Engineer: The target is an archaeal phosphoribosyltransferase, or possibly one domain of it.

Target sequence: MNNHLSFEVTDWKEIVRLSLKLSKLIRENSFSPDLIIGILKGGAVVSRIVSDFLGKELFTLKISFYEGIGQTGETTITQELNADVADKKVVIVDDIVDKGDTLALAFNYFQKKGAEEIRTGVLHRKPWTDFNPDFWVKETEKWVVYPWEHFEFLRLGNKKLNSNLGTKNKKRLKRAMQKVKAKIQEFSDM

The starting design is a 64-residue minibinder: HLSPEAIADMERFAAELRDEIQFVEDYVASPEYDPDDEFVQQAYNVLRYGLAFTEYKLDKARAQ

Where does it sit?

Analyst: Its two helices lie against the target's C-terminal helical region, around L173, M177, V180 and F187. The second also reaches target strand residues F7 and V9, while the connecting loop meets target S163 and N164. Every structure and effect here is computed, not measured. Each candidate mutates the best design so far, and only improvements carry forward.

Engineer: Is the binder improved by G50->R/F53->I?

Analyst: It appears not; predicted binding is far worse, with no reliable pose. Both positions are in the second helix, where G50 grazes target V180 and F53 rests against target H150 and I184. Arginine may be too bulky there, and isoleucine may cover less surface, but the effects cannot be separated.

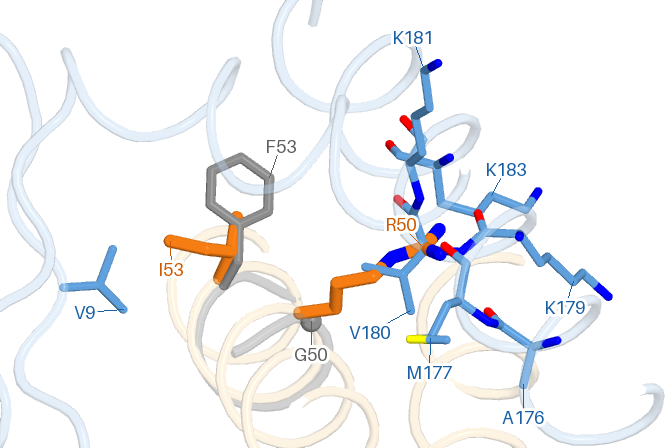
G50->R/F53->I laid onto the earlier pose near target V9, V180 and K183, with old side chains gray, new ones orange and target residues blue. These views use one predicted model apiece and draw its polar contacts as dashes; only those that persist from model to model count as bonds in the text.

Engineer: Claim: D9->T/E20->N makes a better binder. Agree or disagree?

Analyst: Disagree; it is predicted to be about equal. In the first helix, T9 gives up a salt bridge to target K183 but also removes a like charge near target E186. N20 trades a salt bridge with target R172 for a hydrogen bond. Neither bridge seems essential.

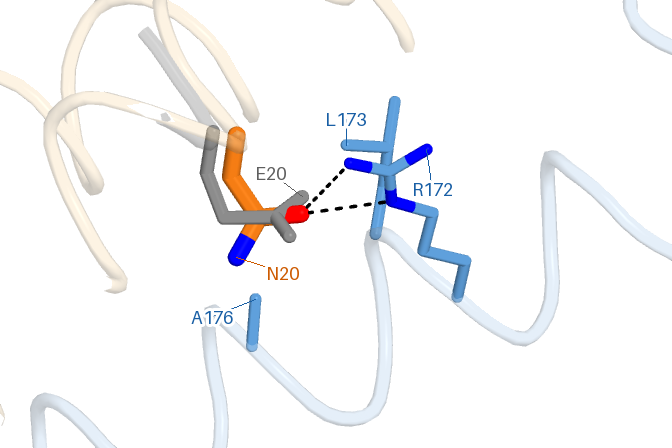
E20->N with target R172, L173 and A176.

Engineer: True or false: with D37->N/R48->V, the binder no longer binds as well.

Analyst: True, it is predicted to bind far less well. In the loop, N37 keeps its hydrogen bond to target S163, but both it and binder D34 lose theirs to target N164. In the second helix, V48 still touches target F7 but loses arginine's bond to the target L5 backbone. Either change could be responsible.

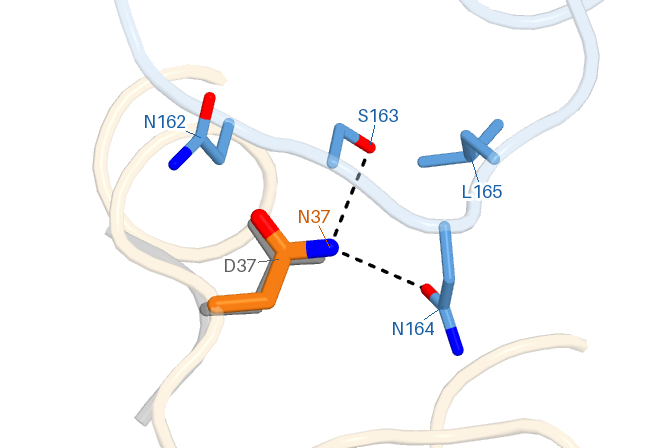
D37->N with target S163, N164 and L165.

Engineer: Would Q42->V/R48->Y bind less well?

Analyst: No, about as well in the prediction. V42, in the second helix, keeps target L161 but loses L156, and Y48 only skims target L5 and F7. Arginine's backbone bond thus looks dispensable, which casts some suspicion on the previous loop mutation.

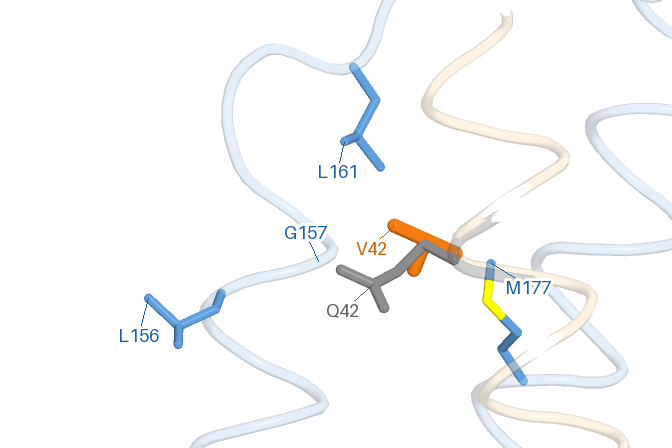
Q42->V with target L156, G157 and L161.

Engineer: Is L2->V/A43->G a weaker or stronger partner?

Analyst: Apparently neither, as modelled. Near the N-terminus, V2 meets target M190 as leucine does. In the second helix, glycine gives up most of alanine's contact with target L173 and M177. Binder L47 picks up that leucine, perhaps compensating.

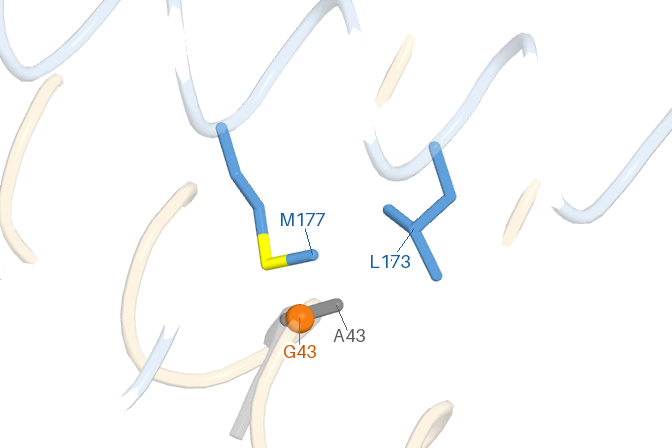
A43->G with target L173 and M177.

Engineer: Might A6->V/V46->L be expected to bind more poorly?

Analyst: No; it should bind better, and becomes the best design so far. V6, in the first helix, stays against target M190. L46, in the second, keeps target L156, M177 and V180 and also reaches K181, while binder Q42 gains a hydrogen bond to the target G157 backbone. Leucine plausibly fills this hydrophobic patch better, though V6 may contribute.

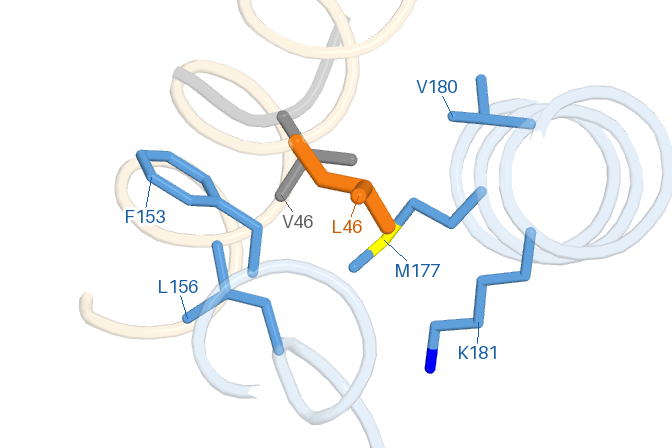
V46->L with target L156, M177, V180 and K181.

Engineer: Is this new design improved by F13->L/Q42->D?

Analyst: It appears not; predicted binding worsens. F13, in the first helix, spans target K179, V180, K183 and F187, whereas leucine reaches only the lysines. D42 retains glutamine's contacts. Lost aromatic packing is the likelier cause, although a new charge beside target leucines could also cost something.

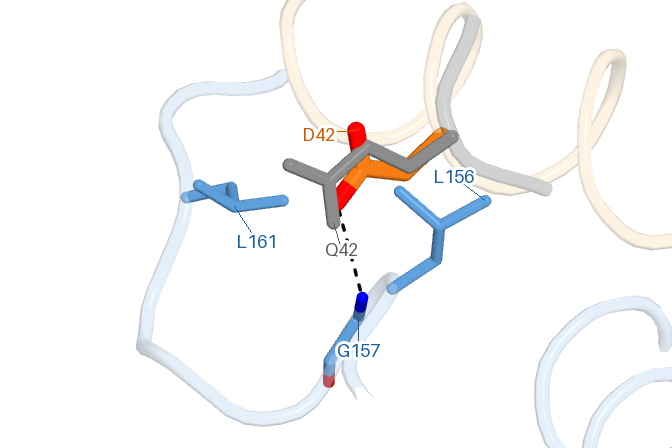
Q42->D with target L156, G157 and L161.

Engineer: Claim: E20->D/K60->L binds better than the best design so far. Agree or disagree?

Analyst: Disagree; the prediction is about equal. The shorter D20 still forms the salt bridge with target R172. K60, late in the second helix, only brushes target D11, and leucine finds no lasting partner, so little is lost.

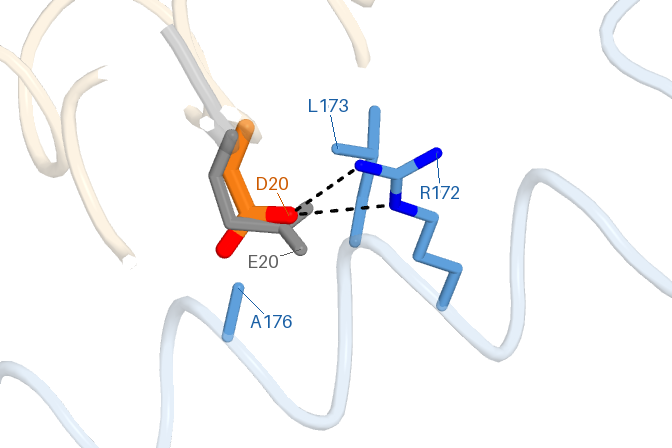
E20->D with target R172, L173 and A176.

Engineer: True or false: L46->V/G50->M weakens binding.

Analyst: True, weaker binding is predicted. V46 loses target M177 and K181. M50 gains contact with target V180, K183, I184 and F187, yet binder A43 and L47 lose their hold on target L173 and A176, respectively. Methionine may wedge the helices apart, but reverting the leucine could explain the decline by itself.

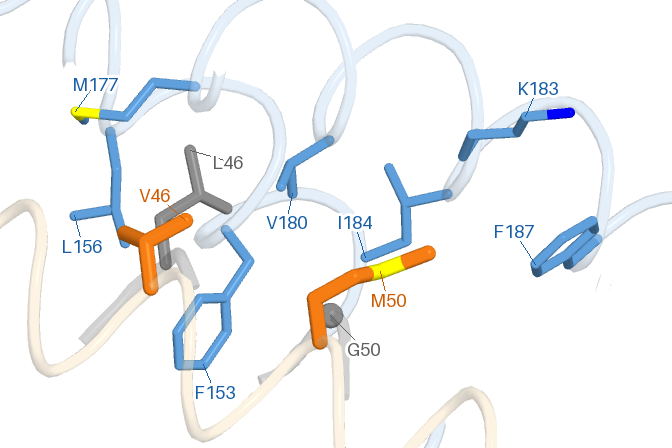
L46->V/G50->M with target L156, M177, V180, I184 and F187.

Engineer: Would K57->Q/K60->L bind less well?

Analyst: Yes, less well in the model. K57, in the second helix, hydrogen-bonds to the backbone of target M190, the chain's last residue; glutamine merely leans on target F187. L60 again has no steady partner. Since it appears in a neutral candidate too, losing K57 is the probable cause.

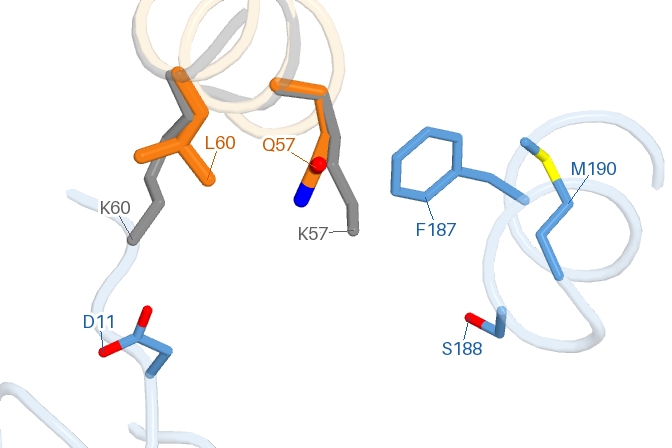
K57->Q/K60->L with target D11, F187 and M190.

Engineer: Is A43->V/R48->Y a weaker or stronger partner?

Analyst: Weaker, the prediction suggests. Y48 lies against target L5 and F7. V43 meets the same target residues as alanine, but binder V40 and L47 lose target L165 and A176, respectively. With tyrosine tolerated in an earlier pairing, I suspect the branched valine crowds a tight spot.

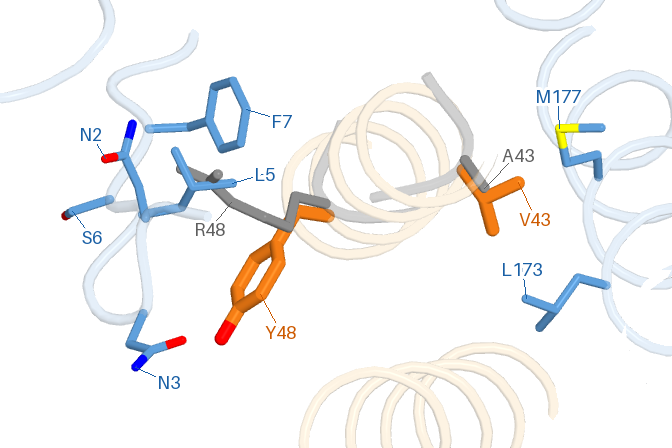
A43->V/R48->Y with target L5, F7, L173 and M177.

Engineer: Might E16->D/E38->Q be expected to bind more poorly?

Analyst: No; binding should be similar. D16, in the first helix, preserves the salt bridge to target K179. At the start of the second, Q38 touches target L161 just as glutamate does, a contact that needs no charge.

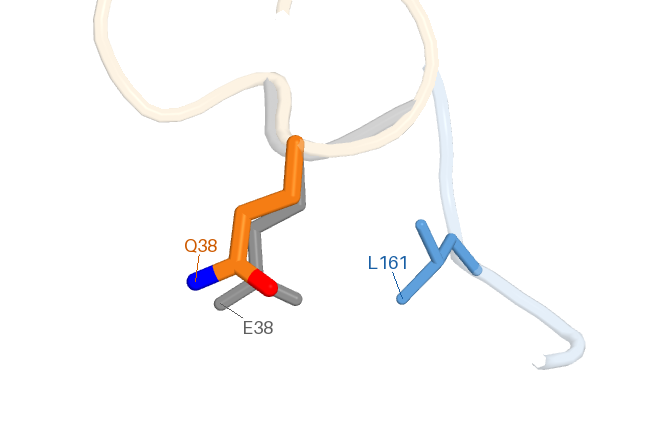
E38->Q with target L161.

Engineer: Is the binder improved by M10->R/A43->F?

Analyst: It appears not; predicted binding is much worse. R10, in the first helix, still touches target F187, and F43 still meets target L173 and M177. However, binder L2 and V6 lose target M190, and binder F13 loses target F187. Crowding at 43 would fit the valine result, but replacing hydrophobic methionine with a charge may also hurt.

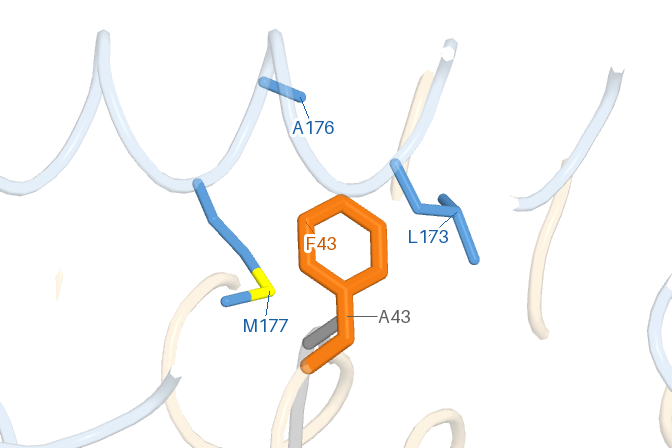
A43->F with target L173, A176 and M177.

Engineer: Claim: D34->Q/Y49->F makes a better binder. Agree or disagree?

Analyst: Disagree; it is predicted to bind worse. Q34 loses the loop's hydrogen bond from that position to target N164. F49, in the second helix, stays among target V145 and F153 but loses F7 and, lacking a hydroxyl, the hydrogen bond to target H150. Either polar link may matter.

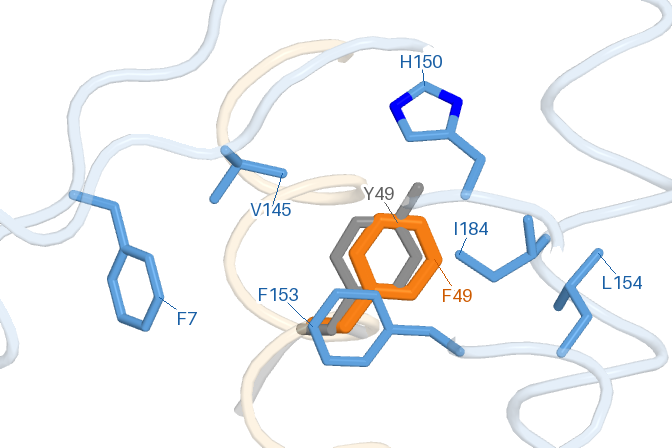
Y49->F with target F7, V145, H150 and F153.

Engineer: True or false: with L47->M/Y56->H, the binder no longer binds as well.

Analyst: False; it is predicted to bind better and becomes the best design so far. In the second helix, M47 contacts target L173 where leucine contacts A176. H56 keeps tyrosine's packing on target V9 and hydrogen bond to target D11, and adds a bond to the V9 backbone. The smaller ring may suit this strand edge, though methionine could share the credit.

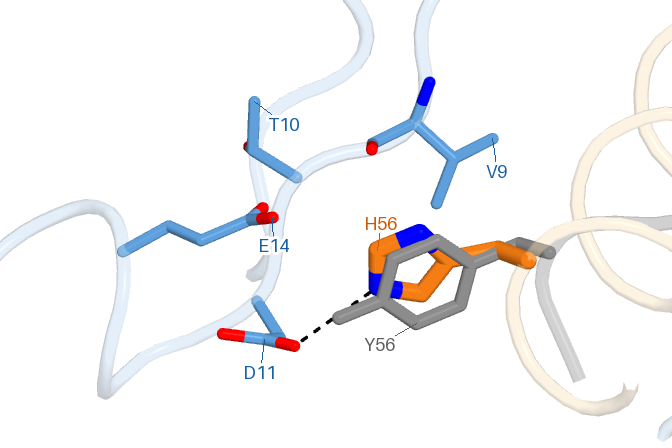
Y56->H with target V9, T10 and D11.

Engineer: Would F23->I/L46->E bind less well?

Analyst: Yes, far less well by the prediction. F23, in the first helix, covers target N169, R172 and L173, while isoleucine scarcely reaches R172. E46 hydrogen-bonds to the target G157 backbone but loses L156, V180 and K181. Lost ring packing and a charge in a hydrophobic patch probably both hurt.

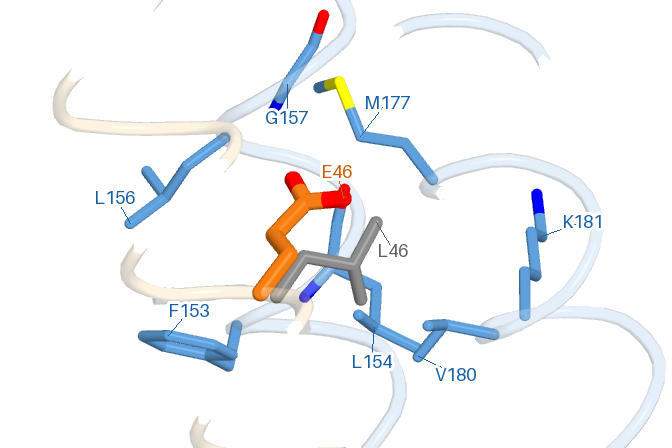
L46->E with target L156, G157, M177 and V180.

Engineer: Which design comes out best?

Analyst: The one carrying A6->V/V46->L/L47->M/Y56->H, predicted to bind far better than the start, with a confidently modelled interface.

Final sequence: HLSPEVIADMERFAAELRDEIQFVEDYVASPEYDPDDEFVQQAYNLMRYGLAFTEHKLDKARAQ

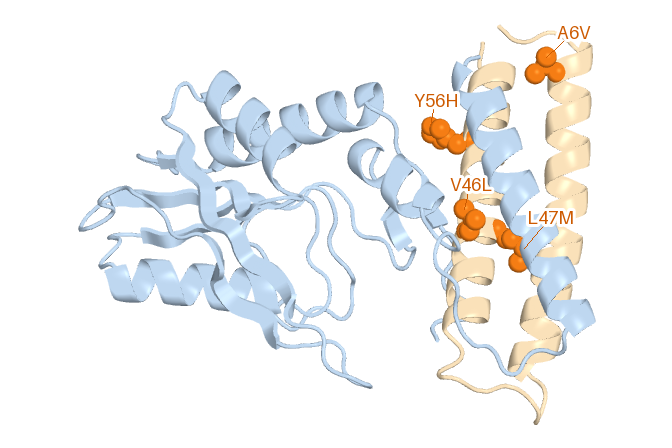
The final complex, with the target pale blue, the binder pale orange and side chains that differ from the start as orange spheres.

Engineer: What does this target want from a binder?

Analyst: The predictions favor hydrophobic coverage of its C-terminal helix, with aromatics at binder positions 13, 23 and 53, leucine at 46 and methionine at 10 and 47. They also favor polar anchors: binder D34 and D37 at target N164, Y49 at target H150, H56 at the target V9 backbone and K57 at target M190. Binder positions 16, 20, 38 and 60 seem more forgiving. Since all mutations come in pairs, these assignments are inferences. The predictions argue against bulk at binder 43 and 50, new charges at 10 and 46, and trimming the aromatic rings that rest on the target helix.